# Fitting a nanobody to a 4Fe-4S ferredoxin-type domain

This site mixes aromatic and aliphatic side chains with charges of both signs and exposed backbone. A binder has to cover the greasy parts while giving the polar groups either a partner or access to water. The target is a 4Fe-4S ferredoxin-type domain-containing protein, possibly just one domain of it, and the binder is a 126-residue nanobody. All structures and binding effects here are computed, and none has been tested experimentally.

Target sequence: MKYPVINEEWCKGCGICVAVCPKQVLRVSPTKINKRGLNVAEAQAPEKCIGCRLCETVCPDFAITIVEG

Starting nanobody: QVQLVESGGGLVQPGGSLRLSCVASGFNIKLIVETKHGWFRQAPGKEREGLSRIDDDEDGDTSYSDSVKGRFTISRDNAKNTVYLQMNSLKPEDTAVYYCARKVRYKGGHFLQGYWGQGTQVTVSS

Numbering runs sequentially along each chain, without an antibody scheme. In the starting model, binder K36, F40, R53 and K103 gather around target F62. Binder F111 lies against target I16, V20 and V58, binder L112 rests on target P60, and binder R48 forms a salt bridge with target E56. Each round makes one swap in the parent, the best design so far.

## Round 1: G38V

The thing to know about G38V is that it is predicted to weaken the interaction greatly. Binder G38, in CDR1, only grazes target F62, and with valine the complex cannot be modelled reliably. A branched side chain may take up room that the ring needs.

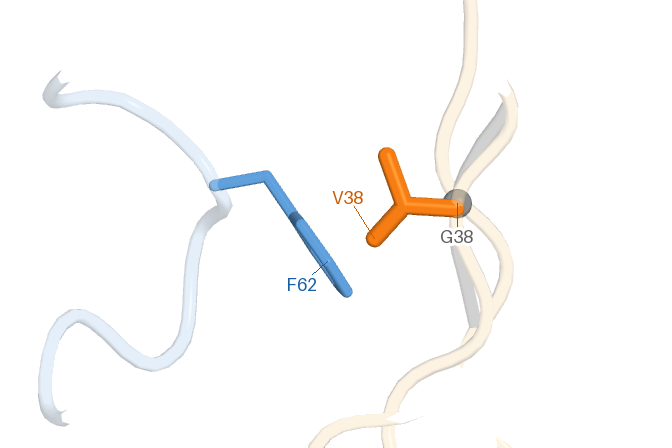
G38V is laid onto the parent's pose near target F62, with the old residue gray, the new one orange and the target blue. Only one of the repeated predictions is pictured each time, with dashes for its possible hydrogen bonds; only those that persist from model to model count as bonds in the text.

## Round 2: R53L

If R53L is applied, predicted binding goes down. Binder R53, in CDR2, lies against target W10, D61 and F62, close to the like charge of target K12. Leucine removes that repulsion, yet the variant has no dependable placement. Arginine's reach and polar tip may be worth more than the repulsion costs.

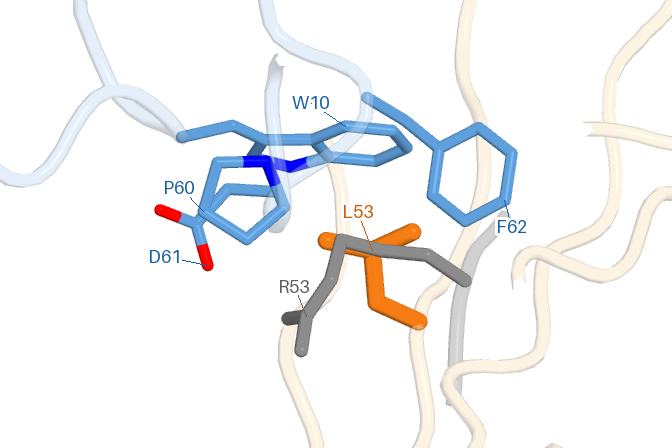
R53L is shown with target W10, P60, D61 and F62.

## Round 3: R53M

Against the parent, the computed outcome for R53M is a large loss. Methionine is long and flexible but lacks the flat, charged guanidinium group, which plausibly suits the aromatic and acidic surface of target W10, F62 and D61. The variant's binding mode is too uncertain to confirm this.

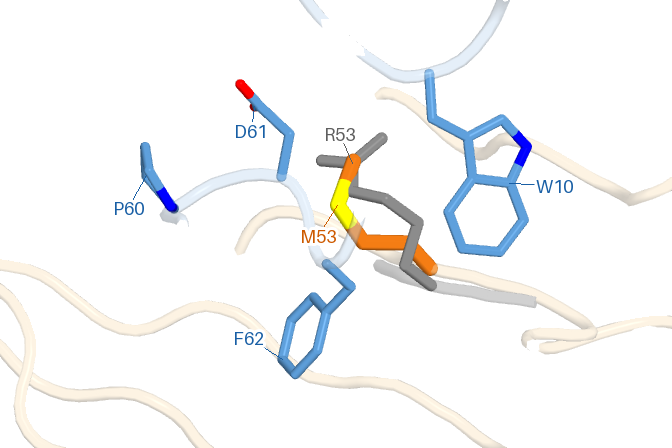
R53M is shown beside target W10, P60, D61 and F62.

## Round 4: L112F

L112F is predicted to leave the strength of the interaction about where it is. Either side chain at this CDR3 position rests on target P60. Elsewhere, binder K36 reaches target P60 and binder D55 forms a salt bridge with target K12, while binder R53 nears the like-charged target R36 and binder K103 leaves target T57. These shifts may cancel, and the parent keeps leucine.

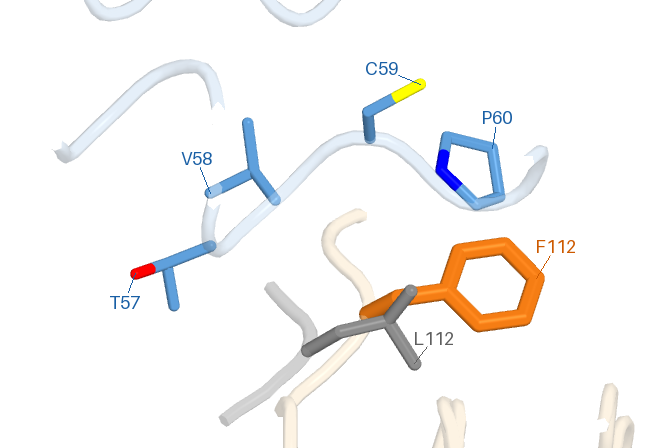
L112F is shown with target T57, V58, C59 and P60.

## Round 5: Q113H

With Q113H applied, binding is expected to fall. Binder Q113, in CDR3, has only glancing contact with target T57, and the histidine variant cannot be placed with confidence. The contacts do not explain the loss.

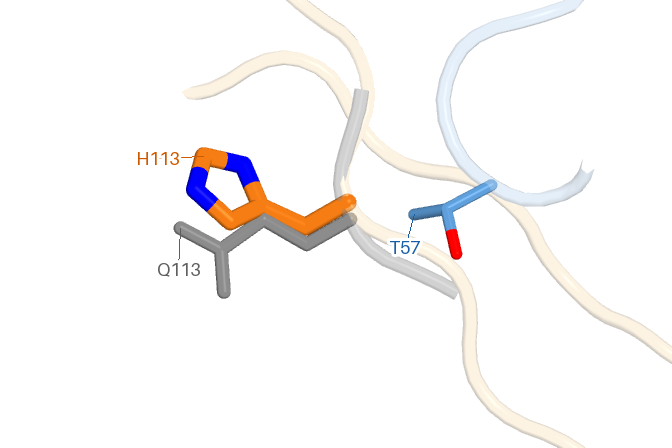
Q113H is shown near target T57.

## Round 6: G38R

The predicted outcome for G38R, relative to the parent, is a loss. A long, charged side chain replaces the glycine at the edge of target F62, and the docking becomes uncertain. Crowding is again plausible, and arginine's flexibility may be why it costs less than valine.

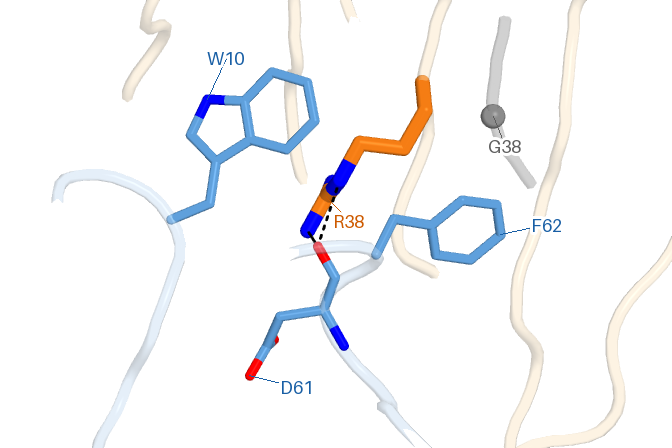
G38R is shown with target W10, D61 and F62.

## Round 7: A101F

The point about A101F is that it sharply weakens the modelled interaction. Binder A101, in CDR3, just brushes target F62. Phenylalanine could in principle stack with that ring, but no reliable complex emerges, which suggests there is too little room.

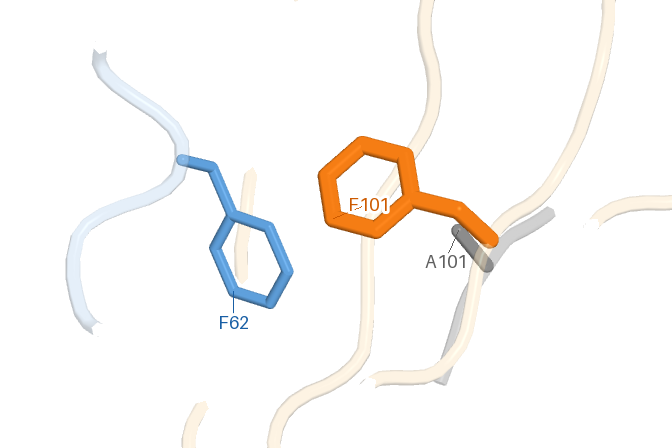
A101F is shown beside target F62.

## Round 8: H37N

If H37N is applied, predicted binding goes up. Histidine and asparagine alike make marginal contact with target F62 from CDR1. Nearby, binder K36 gains contact with target P60, and binder D55 pairs with target K12 while approaching the like-charged target D61. The effect may be indirect, through the seating of the loop, but the same favorable contacts appear with L112F to no benefit, so they are not a full explanation. H37N is carried forward.

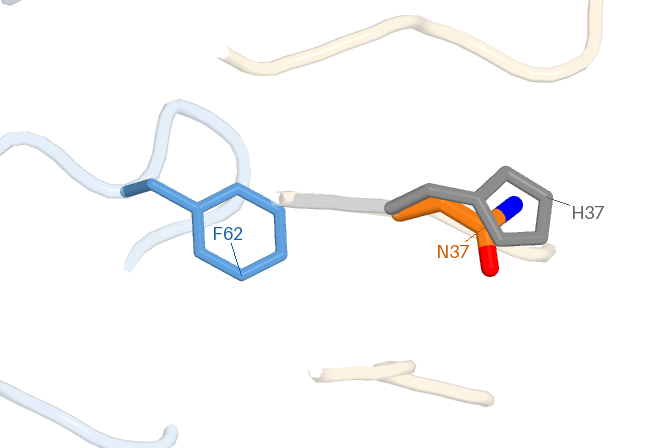
H37N is shown near target F62.

## Round 9: G38I

Compared with the new parent, the computed outcome for G38I is a large loss. Glycine's faint contact with target F62 gives way to an unresolved binding mode. Isoleucine branches next to the backbone, as valine does, and probably crowds the same space.

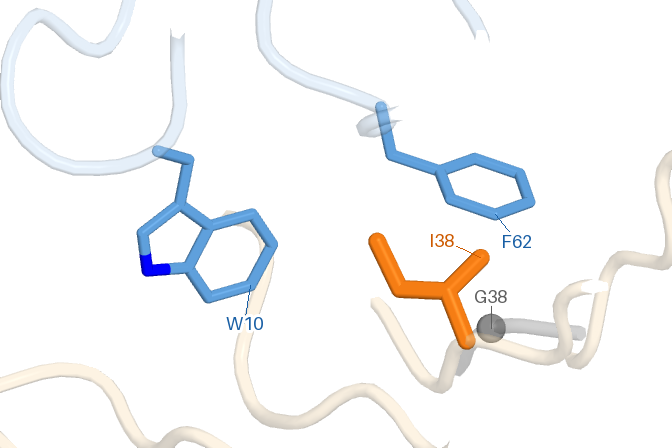
G38I is shown with target W10 and F62.

## Round 10: K36H

The thing to know about K36H is that it is predicted to strengthen the interaction greatly. Binder K36, in CDR1, lies against target P60 and F62. Histidine keeps those contacts and adds a hydrogen bond to the backbone of P60, although binder K103 loses one to the backbone of target T57. A compact ring with a polar nitrogen seems well suited to a spot where nonpolar rings adjoin exposed backbone. K36H joins the parent.

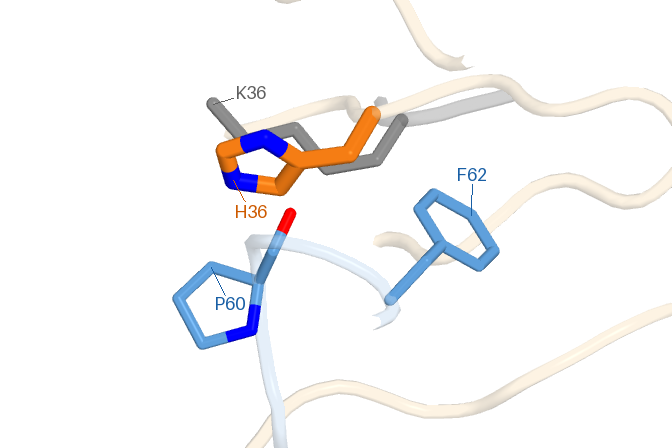
K36H is shown with target P60 and F62.

## Round 11: G114A

With G114A applied, binding is expected to rise. This CDR3 position hardly meets target T57 before or after, but binder S63, in the framework, gains a hydrogen bond to target R36. Alanine may restrict the backbone and subtly adjust how the nanobody sits. The swap is kept.

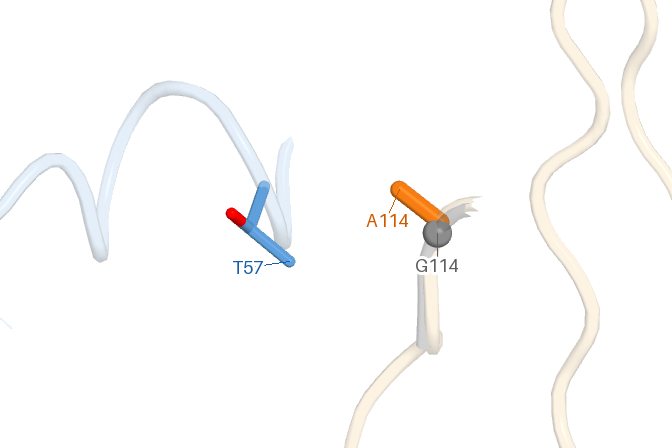
G114A is shown near target T57.

## Round 12: D61E

The predicted outcome for binder D61E, set against the parent, is a loss. Either acid at this CDR2 position forms salt bridges with target K12 and R36, but with glutamate the hydrogen bond from binder S63 to target R36 disappears. The extra methylene may disturb the geometry of this polar cluster.

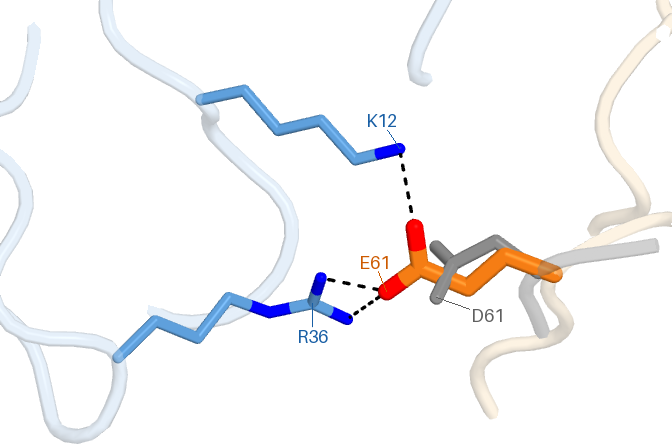
Binder D61E is shown with target K12 and R36.

## Round 13: N37L

N37L is predicted to weaken the interaction. Leucine, like asparagine, only skims target F62, while binder S63 loses its hydrogen bond to target R36 and binder K103 loses contact with target T57. As with H37N, this position appears to act through other residues.

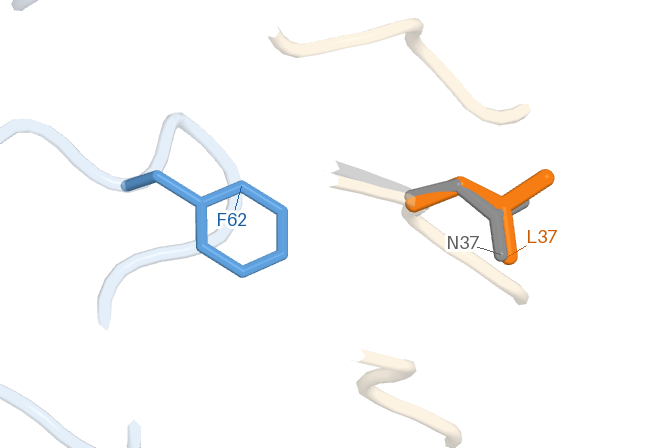
N37L is shown near target F62.

## Round 14: L112K

If L112K is applied, computed binding drops steeply. Binder L112 now covers target V58 and P60, whereas lysine leaves them and merely grazes target T57. Binder F111 shifts from target V20 to P60, and binder K103 loses target T57. Binder R53 gains a salt bridge and a backbone hydrogen bond with target D61, apparently too little to repay the lost hydrophobic contact.

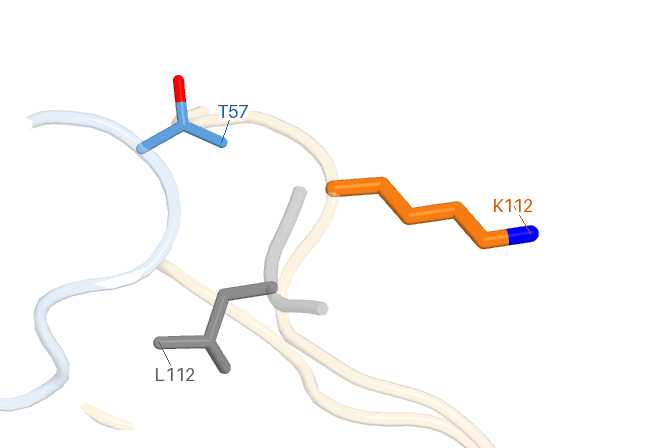
L112K is shown near target T57, with the parent laid onto the variant's pose.

## Round 15: K103Y

Against the parent, the modelled outcome for K103Y is a large loss. Binder K103, in CDR3, hydrogen-bonds to the backbone of target E56 and C59 and lies along T57 and F62. The tyrosine variant has no trustworthy placement. Its bulky ring and hydroxyl probably cannot replace a slender chain whose ammonium group serves neighboring carbonyls.

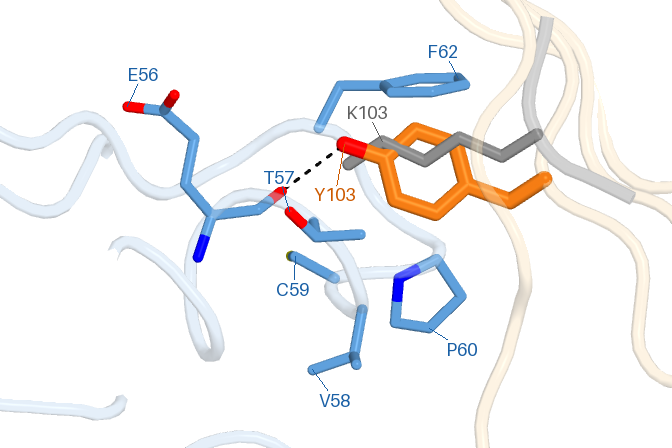
K103Y is shown with target E56, T57, V58, C59, P60 and F62.

## Round 16: G38F

The point about G38F is that it greatly weakens the predicted interaction. A ring replaces the glycine that skirts target F62, and the complex again cannot be positioned reliably. Branched, charged and aromatic replacements all lose, suggesting a need for glycine's small size or its backbone freedom.

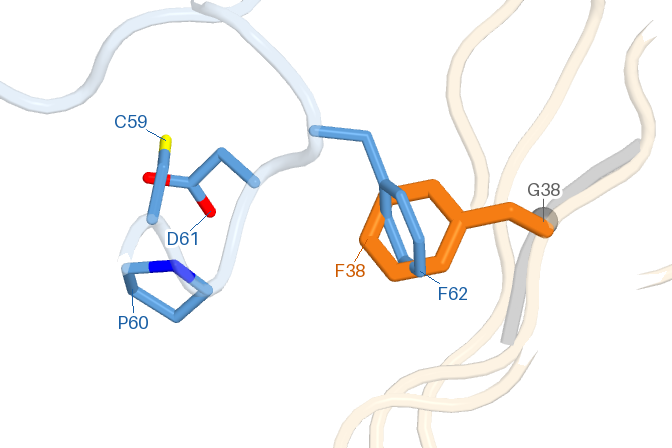
G38F is laid onto the parent's pose beside target C59, P60, D61 and F62.

## Round 17: H36V

With H36V applied, binding is expected to fall sharply. Valine's side chain cannot make histidine's hydrogen bond to the backbone of target P60, and it has less reach toward P60 and F62. Either deficit could matter, but the variant's own contacts are uncertain.

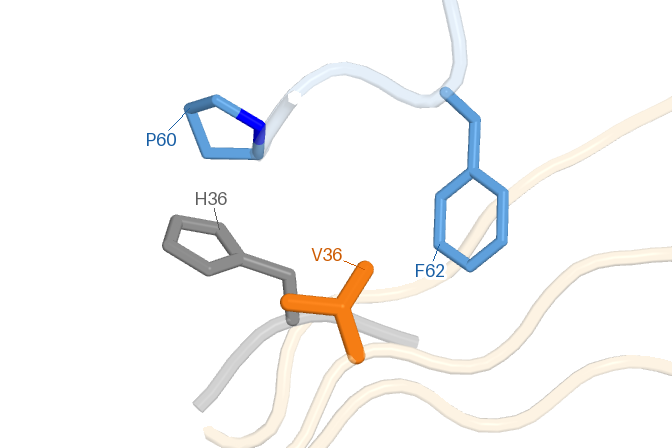
H36V is shown with target P60 and F62.

## Round 18: L112D

The computed outcome for L112D, relative to the parent, is a large loss. Aspartate gives up target V58 and P60 for a slight brush with T57, and binder F111 moves from target V20 and V58 to P60. Binder R53 gains the same bonds to target D61 as with L112K. Since either charge loses and phenylalanine is tolerated, nonpolar character seems to be what counts.

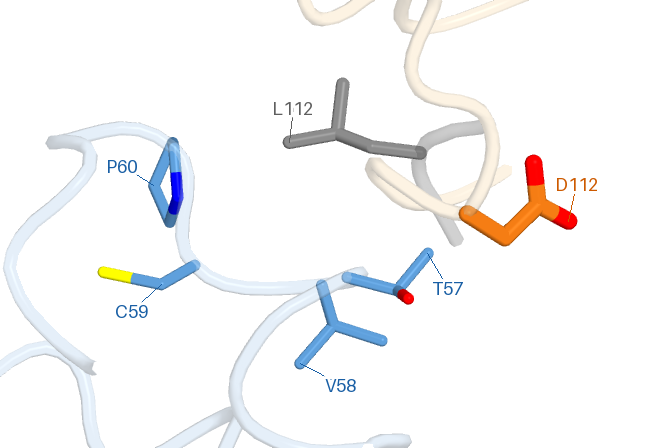
L112D is shown with target T57, V58, C59 and P60.

## Round 19: R53Y

The thing to know about R53Y is that it is predicted to weaken the interaction greatly. Tyrosine keeps arginine's contacts with target W10, D61 and F62 and adds a hydrogen bond to target D61. However, the binder's own D61 loses its salt bridges to target K12 and R36, and binder A101 loses the contact it has by now with target F62. The ring may fit locally at the expense of its surroundings, and the parent keeps arginine.

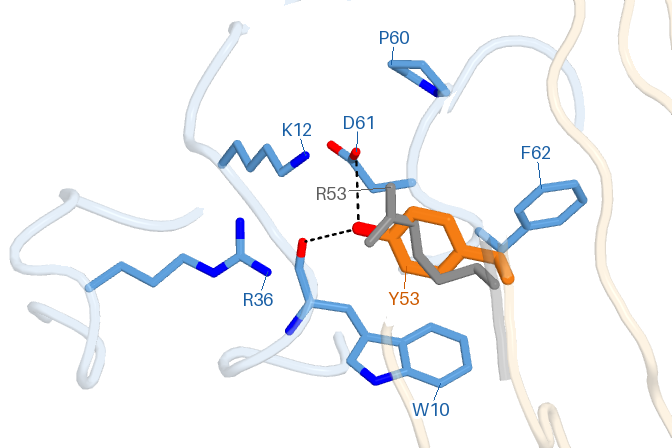
R53Y is shown with target W10, K12, R36, P60, D61 and F62.

## The resulting design: K36H, H37N and G114A

The best design carries K36H, H37N and G114A. It is predicted to bind far better than the starting nanobody, and its interface is modelled with confidence.

Final sequence: QVQLVESGGGLVQPGGSLRLSCVASGFNIKLIVETHNGWFRQAPGKEREGLSRIDDDEDGDTSYSDSVKGRFTISRDNAKNTVYLQMNSLKPEDTAVYYCARKVRYKGGHFLQAYWGQGTQVTVSS

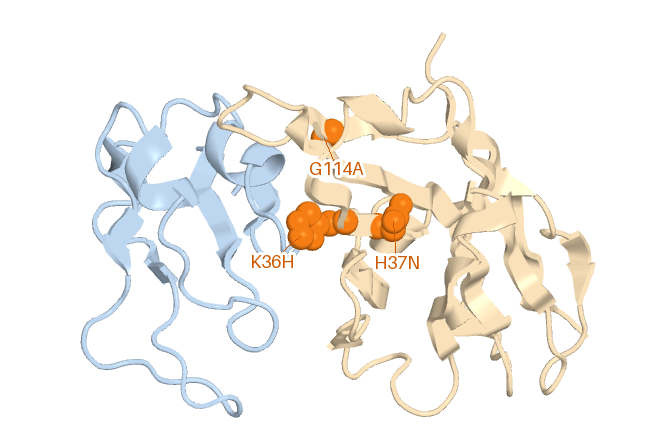
The final complex shows the target in pale blue and the binder in pale orange, with side chains changed from the start as orange spheres.

## What this target wants from a binder

The predictions favor enclosing target F62 with binder H36, F40, R53, A101 and K103. Binder positions 36 and 103 do best with side chains that combine packing with hydrogen bonds to the target backbone, here histidine and lysine. Position 53 prefers arginine to every uncharged replacement tried, despite the positive charges nearby.

Around that center, the models favor nonpolar residues at binder 111 and 112 over target V20, V58 and P60. Binder D55 and D61 offer acids to the basic patch of target K12 and R36, supported by binder S63, and binder R48 pairs with target E56. Binder N37 and A114 seem to help indirectly.

In the binder, the predictions argue against added bulk at 38 or 101, charge at 112, valine at 36 and tyrosine at 103. They also disfavor, less strongly, a longer acid at 61, leucine at 37 and histidine at 113.